Side-chain swaps in a nanobody against an HTH luxR-type domain-containing protein

The target is an HTH luxR-type domain-containing protein from Oscillospiraceae.

Target sequence: MTGRAKRIYFLLKNKSKENETERAMILKTAEEILTLKQWLVFRMKINGERNKEIAKKCGVSEATISEHWVTGLEKVSESCKYMLPVLRFSAEKSEGGRFLCEEWNAL

Starting nanobody: QVQLQESGGGLVQAGGSLRLSCAASGNISSINGNGWYRQAPGKEREFVAAILGRGAIFYADSVKGRFTISRDNAKNTVYLQMNSLKPEDTAVYYCASFMHGYWGQGTQVTVSS

Predicted complex (target, then binder):
Amino acid sequence: MTGRAKRIYFLLKNKSKENETERAMILKTAEEILTLKQWLVFRMKINGERNKEIAKKCGVSEATISEHWVTGLEKVSESCKYMLPVLRFSAEKSEGGRFLCEEWNAL
Amino acid sequence: QVQLQESGGGLVQAGGSLRLSCAASGNISSINGNGWYRQAPGKEREFVAAILGRGAIFYADSVKGRFTISRDNAKNTVYLQMNSLKPEDTAVYYCASFMHGYWGQGTQVTVSS
Repeated sequence: MTGRAKRIYFLLKNKSKENETERAMILKTAEEILTLKQWLVFRMKINGERNKEIAKKCGVSEATISEHWVTGLEKVSESCKYMLPVLRFSAEKSEGGRFLCEEWNAL
Repeated sequence: QVQLQESGGGLVQAGGSLRLSCAASGNISSINGNGWYRQAPGKEREFVAAILGRGAIFYADSVKGRFTISRDNAKNTVYLQMNSLKPEDTAVYYCASFMHGYWGQGTQVTVSS
């Protein structure tokens, strides 16, 4: 799991008001790009449920939950790669655009 | 490479309106979407509005009810309609592509009291 994916997970679990809009944008993206099973697991994970608990609720193995979670989070991470400049925002400019800061891109 | 060009900025009195445009040289319609950000002198760049790939729209609290983001896929252009402008809205406004991570060059908006 990439550093960016871990940071997105952390952001989604942190319910601070400062990140409310960013969390909402990531969650909407996830809902749009994930399969139904990936989306259901994704929601439970960001609400703090553990794989063992989710597996019991869904009547499936922990391995199945882990697969949906890891695959789903990696999909969201790639789709949101450039969406979140505000998390690691620096005042940078480039030709016709702004590159994300090196720290964020390394995630 | 996608290039983004903002236009429509200028000087306007408080209570006035402006419409910003962001024209792209490539296809801006994507599953990731587009957004507007702004930066006032001495401040960090802040989020203003976004329209995601399937049309979901988000606004910063400070602009809700006054600003409207829209997209014309046929013209490859994203718009920001700014109404009831306040001096606090004075900033350089940047259009962004979430898919490519590029920003436009910015357009100045100055709201006089």

All structures and binding outcomes here are computed predictions; nothing was measured in the lab.

Trial 1. The swap is Phe98 to Asp in the nanobody's CDR3, where the ring rests against the target's Met25 and Met83. Predicted affinity falls relative to the starting design. No reliable bound arrangement emerges, but a plausible reason is that two greasy methionines offer a carboxylate nothing in return for the water it must shed.

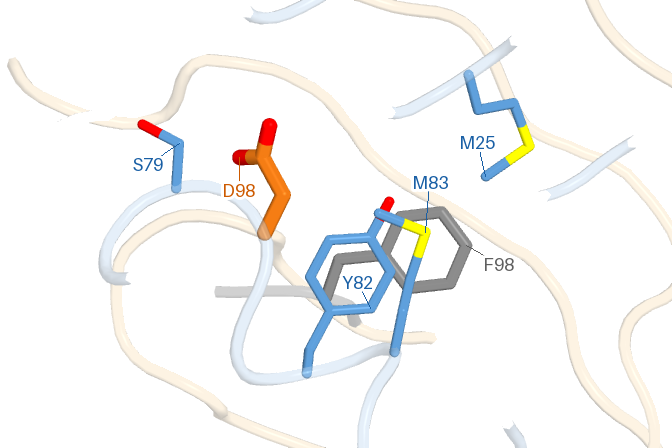
Phe98 to Asp near target Met25, Ser79, Tyr82 and Met83, with the old side chain gray, the new one orange and target residues blue. These views use one predicted model apiece and draw its polar contacts as dashes; the text counts only contacts that most of the models share.

Trial 2. Leu52 to Trp in CDR2 comes with Phe98 to Leu. Leu52 lies against target Lys28, and Phe98 against the two methionines. The pair is predicted to be strongly deleterious, and the nanobody cannot be placed with confidence. Tryptophan may be too bulky here, though neither swap can be blamed alone.

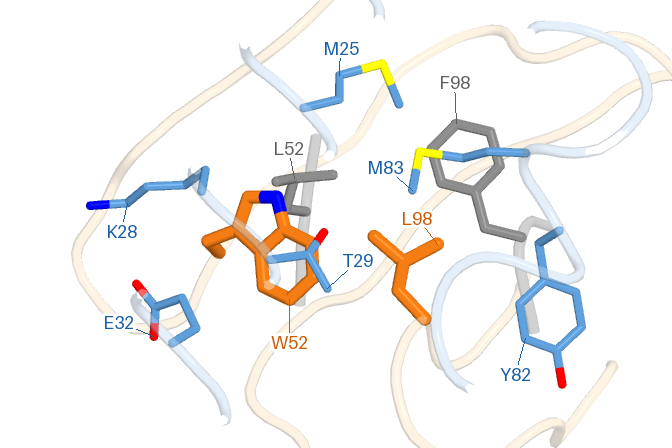
Leu52 to Trp and Phe98 to Leu, with target Met25, Lys28, Glu32 and Met83.

Trial 3. Tyr59 to Glu, at a CDR2 residue that only grazes target Thr21, accompanies Phe98 to Asp at the methionines. Predicted affinity falls, and the docking is uncertain. Asp98 gives a similar loss by itself, so this says little about Glu59.

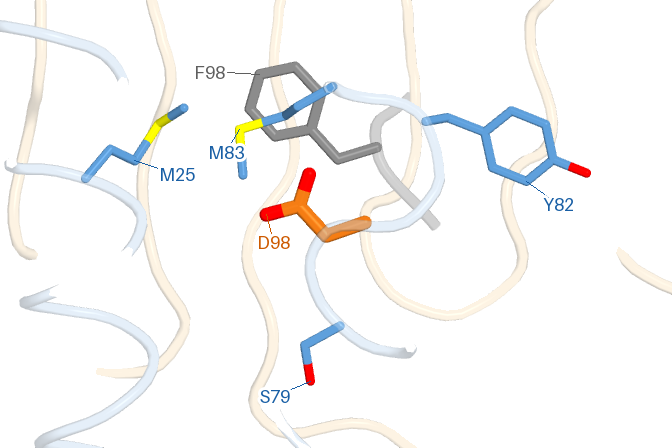
Phe98 to Asp beside target Met25, Ser79, Tyr82 and Met83.

Trial 4. Asn32 to Ser in CDR1 is paired with Phe98 to Gly. Asn32 just brushes target Ser79 and Met83, the latter also a partner of Phe98. The combination is predicted to be deleterious. There is no trustworthy complex to inspect, but removing the side chain at 98 probably gives up useful hydrophobic contact.

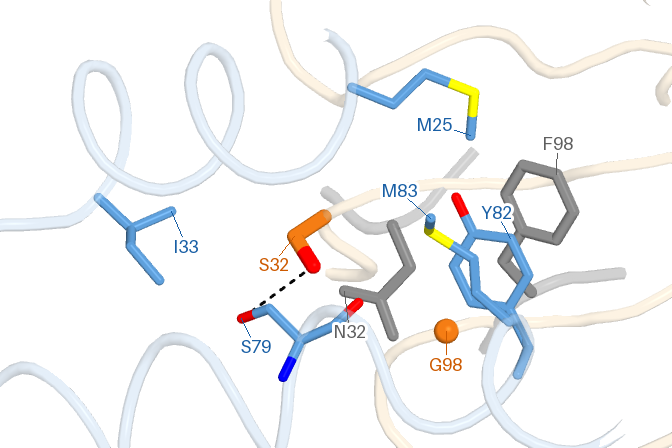
Phe98 to Gly and Asn32 to Ser, with target Met25, Ile33, Ser79 and Met83.

Trial 5. Leu52 to Asp changes the residue lying against target Lys28. Predicted affinity falls sharply, leaving no well-defined binding mode. A nearby lysine does not guarantee a good home for an acid: much of its side chain is hydrocarbon, and this spot seems to need nonpolar cover.

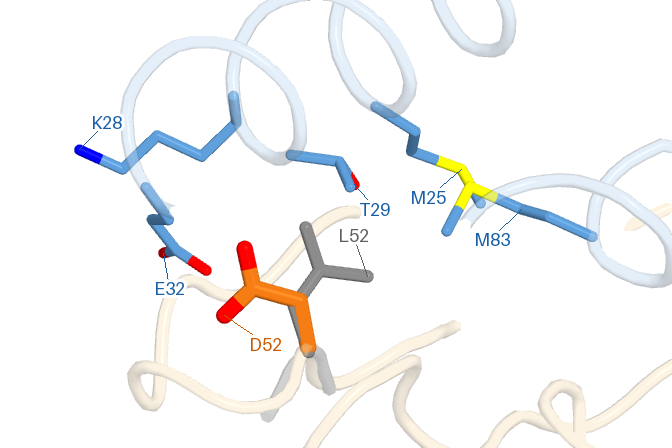
Leu52 to Asp, laid onto the earlier design's pose, near target Met25, Lys28, Thr29 and Glu32.

Trial 6. Phe98 to Leu and Met99 to His alter adjacent CDR3 residues, the first touching target Met25 and Met83, the second hardly reaching target Tyr82. Predicted affinity rises, and this becomes the current lead. The nanobody shifts, and its framework Phe47 leaves target Thr21. Leu98 touches target Met83, and their backbones share a hydrogen bond. His99 meets target Thr29 and Ser79, hydrogen bonding to both the serine's side chain and its backbone. These bonds likely anchor the loop, though the credit belongs to the pair.

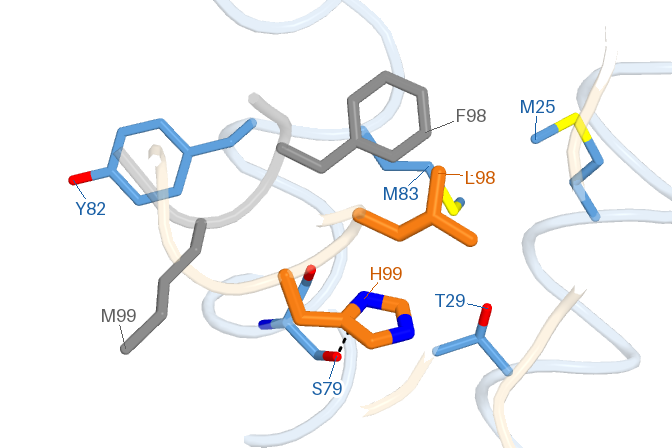
Met99 to His and Phe98 to Leu among target Met25, Thr29, Ser79, Tyr82 and Met83.

Trial 7. Gly53 to Thr and Phe58 to Leu are both in CDR2. Gly53 skims target Glu32, while Phe58 covers Ala24, Met25 and Lys28 on a target helix. Against the new lead, predicted affinity falls steeply, with no dependable placement. Leucine may cover the helix poorly, or threonine may distort the loop.

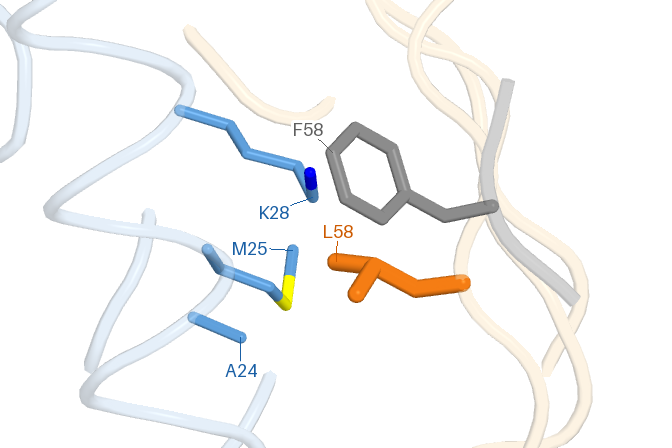
Phe58 to Leu beside target Ala24, Met25 and Lys28.

Trial 8. Phe58 to Tyr, on that same helical patch, is combined with Gly101 to Asp, at a CDR3 residue in faint contact with target Tyr82. The result is predicted to be deleterious. Asp101 meets Tyr82 and forms a salt bridge with target Arg88, but Tyr58 loses target Lys28 and the nanobody's His99 loses target Thr29. The new charge pair apparently does not repay the lost packing.

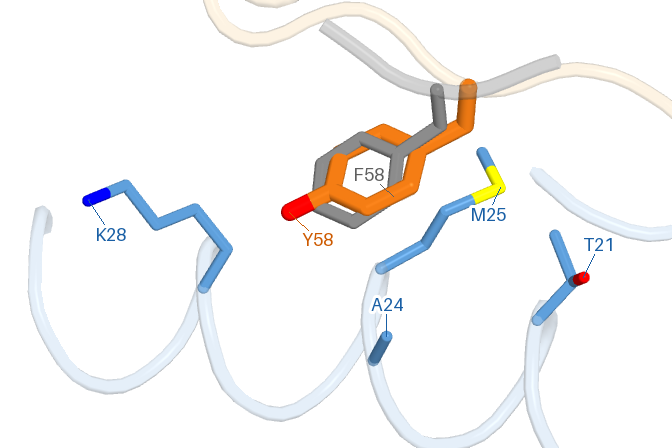
Phe58 to Tyr with target Thr21, Ala24, Met25 and Lys28.

Trial 9. Leu98 to Thr replaces the residue holding target Met83 through packing and a backbone hydrogen bond. Predicted affinity falls a long way. Thr98 only grazes target Tyr82 and Met83, and neighboring His99 loses its packing and backbone bond to target Ser79. A short, polar, beta-branched residue seems to unseat this stretch of CDR3.

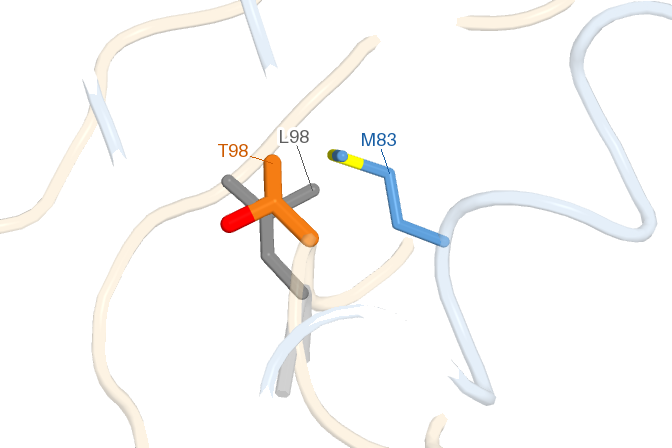
Leu98 to Thr next to target Met83.

Trial 10. Arg54 to Val in CDR2 comes with His100 to Trp in CDR3. Arg54 lies along target Glu32 and hydrogen bonds to its backbone, whereas His100 scarcely meets target Tyr82. Together they are predicted to be highly deleterious. The bound geometry is unresolved, so lost arginine contacts and added tryptophan bulk both remain possible causes.

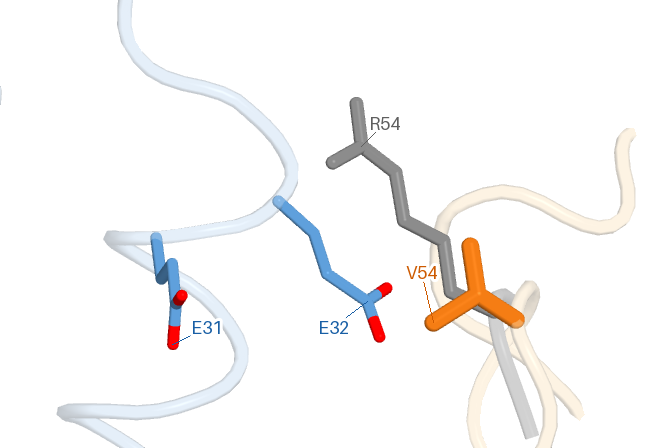
Arg54 to Val, laid onto the earlier design's pose, near target Glu31 and Glu32.

Trial 11. Gly55 to Asn, at a CDR2 position without lasting target contact, joins Leu98 to Thr at target Met83. Predicted affinity falls heavily. Asn55 finds no steady partner, and Thr98 keeps only glancing contacts. Elsewhere, nanobody Leu52 gains target Met25, among other new contacts, but Arg54 lets go of target Glu32. Thr98 is probably enough to explain the loss, given trial 9.

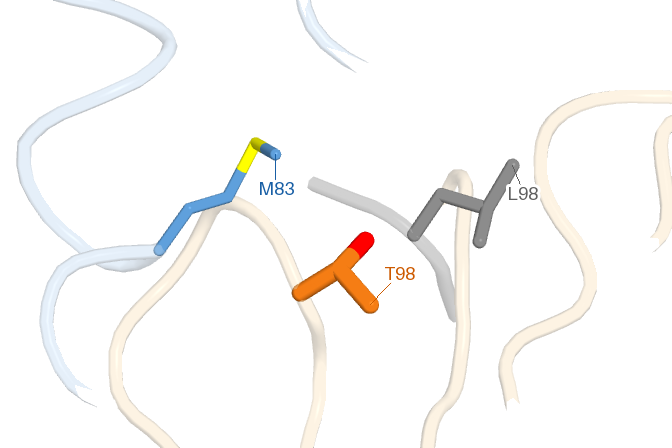
Leu98 to Thr alongside target Met83.

Trial 12. Leu52 to Phe changes a side chain that now touches target Lys28 and Glu32. The swap is predicted to be beneficial and joins the current lead. Phe52 keeps both partners and adds target Met25 and Thr29, while framework Tyr37 and Phe47 reach target Val86 and Leu87, respectively. Some contacts with target Met83 and Ser79 go, but the ring's broader coverage of the helix likely outweighs them.

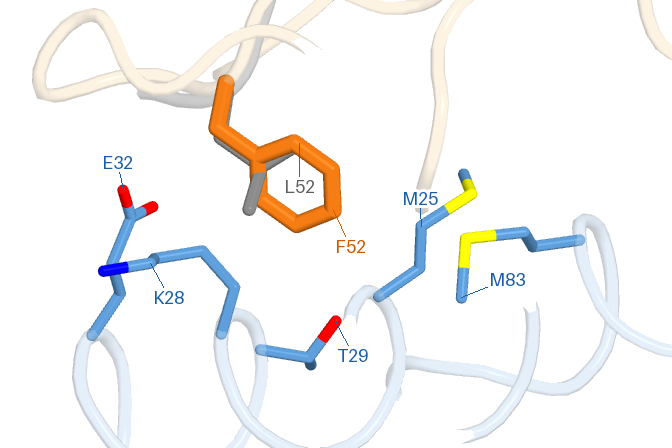
Leu52 to Phe among target Met25, Lys28, Thr29, Glu32 and Met83.

Trial 13. Phe52 to Tyr adds a hydroxyl to the ring covering that helix, and Arg54 to Met replaces a partner of target Glu32. The pair is predicted to be roughly neutral, so the current lead stays. Tyr52 keeps the packing and hydrogen bonds to target Thr29 and the backbone of target Met25. Met54 lies against target Glu31 and Glu32, while the nanobody's His99 moves from target Ser79 toward Glu32 and Ile33. Gains and losses may simply cancel.

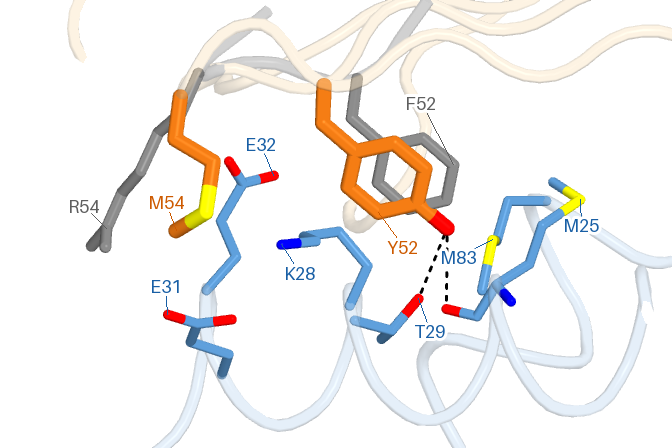
Phe52 to Tyr and Arg54 to Met, with target Met25, Lys28, Thr29, Glu31 and Glu32.

Trial 14. Arg54 to Tyr alters a residue that rests on target Glu32 and hydrogen bonds with it. Predicted affinity falls sharply. Tyr54 still touches Glu32 and bonds through its own backbone, but the bond to the glutamate's backbone disappears, and framework Phe47 leaves target Leu87. A rigid ring may fit here less well than a long, flexible chain.

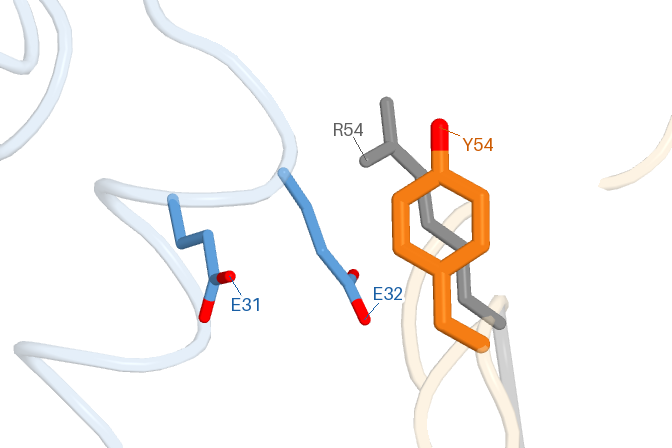
Arg54 to Tyr beside target Glu31 and Glu32.

Trial 15. Ile28 to Thr in CDR1 is paired with Ala56 to Ser in CDR2. The isoleucine has no persistent target contact, and the alanine touches target Lys28. Predicted affinity rises, and both swaps enter the current lead. Thr28 still has no steady partner and Ser56 touches the same lysine, so the contacts do not explain the gain.

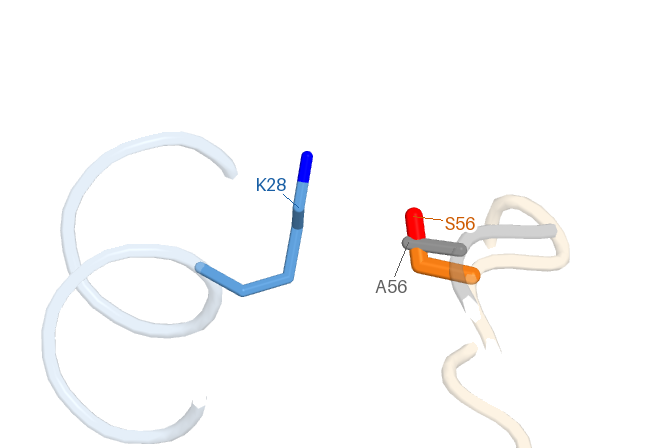
Ala56 to Ser next to target Lys28.

Trial 16. Ser56 to Asn, against target Lys28, comes with Gly101 to Val, at the fringe of target Tyr82. This is predicted to be strongly deleterious, and no convincing complex forms. Both swaps enlarge small residues, so crowding or loop strain at either site is plausible.

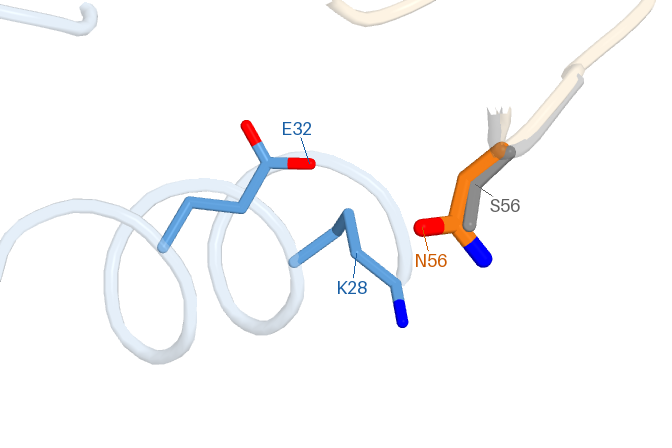
Ser56 to Asn, laid onto the earlier design's pose, near target Lys28 and Glu32.

Trial 17. Arg54 to Ala shortens the side chain along target Glu32, and Phe58 to Trp enlarges the ring over target Ala24, Met25 and Lys28. A large fall in predicted affinity follows. Ala54 retains only its own backbone's bond to Glu32, Trp58 loses Lys28, and the nanobody's His99 trades target Ser79 for Glu32 and Ile33. Thinner packing along the helix is a likely cause, with either swap possibly responsible.

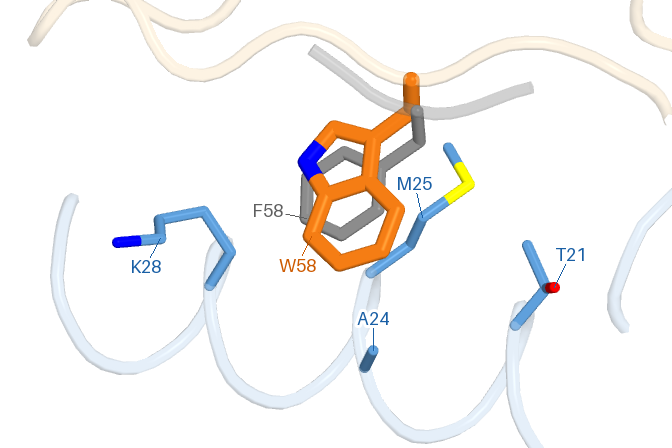
Phe58 to Trp with target Thr21, Ala24, Met25 and Lys28.

Trial 18. Leu98 to Phe restores the starting residue where the current lead has packing and a backbone-to-backbone bond with target Met83. Predicted affinity falls steeply. Phe98 still touches Met83, but the bond is gone and adjacent His99 no longer nestles against target Ser79. Leucine therefore matters in this background, probably because its size lets the two backbones approach.

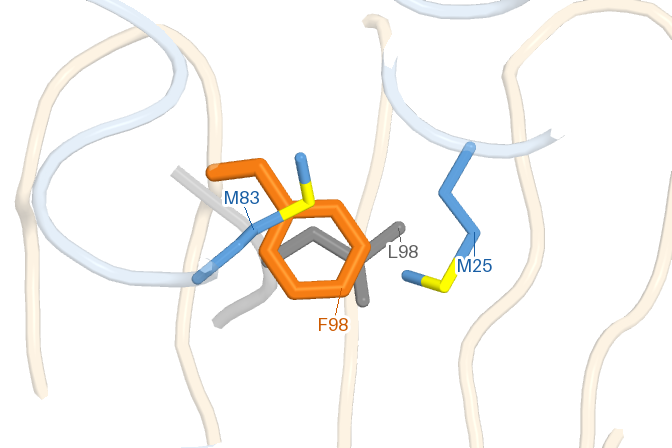
Leu98 to Phe beside target Met25 and Met83.

Trial 19. Ser56 to Glu puts an acid at a position touching target Lys28. The swap is predicted to be deleterious. Glu56 does form a salt bridge with Lys28, but it also sits near the like-charged target Glu32. Nanobody Arg54 loses its bond to that residue's backbone, and His99 exchanges packing on target Ser79 for a hydrogen bond. Repulsion and disturbed neighbors likely outweigh the bridge.

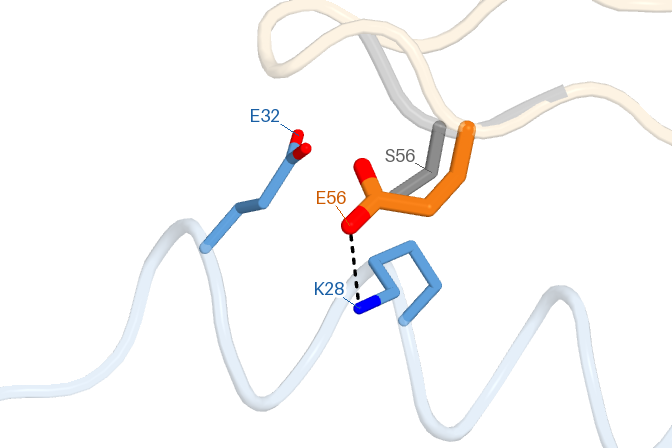
Ser56 to Glu with target Lys28 and Glu32.

The best design overall is the lead from trial 15, carrying Ile28 to Thr, Leu52 to Phe, Ala56 to Ser, Phe98 to Leu and Met99 to His. Its predicted affinity is far above that of the start, and its interface is modelled with confidence.

Final nanobody: QVQLQESGGGLVQAGGSLRLSCAASGNTSSINGNGWYRQAPGKEREFVAAIFGRGSIFYADSVKGRFTISRDNAKNTVYLQMNSLKPEDTAVYYCASLHHGYWGQGTQVTVSS

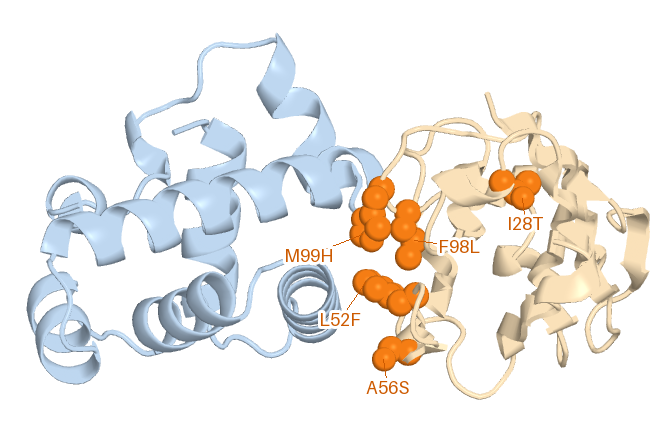
The whole final complex, with the target pale blue, the nanobody pale orange and side chains that differ from the start as orange spheres.

For this target, the predictions favor a binder that covers the helical face from Ala24 to Glu32 with two aromatic rings. Phe suits nanobody position 52, where Tyr also appears tolerated alongside Met54. Phe is the safest choice at 58, although its replacements were all tested with a second swap. Position 54 favors a long, flexible side chain such as Arg along target Glu32, and 56 a small one against target Lys28. Ser serves there, though its contribution cannot be separated from that of nanobody Thr28.

In CDR3, the predictions favor Leu98, hydrophobic yet compact enough to allow a backbone bond with target Met83, together with His99 against target Thr29 and Ser79. Framework Tyr37 and Phe47, never varied, add aromatic contact with target Met83 and Met25, respectively.

The predictions argue against acids at nanobody positions 52, 56 and 98, Tyr at 54, and Thr or Phe at 98 once His99 is present. Every variant that adds a tryptophan also loses predicted affinity, though always as a double swap, and so do both variants that gain a salt bridge. Well-sized hydrophobic side chains and preserved backbone hydrogen bonds are the better bet on this surface.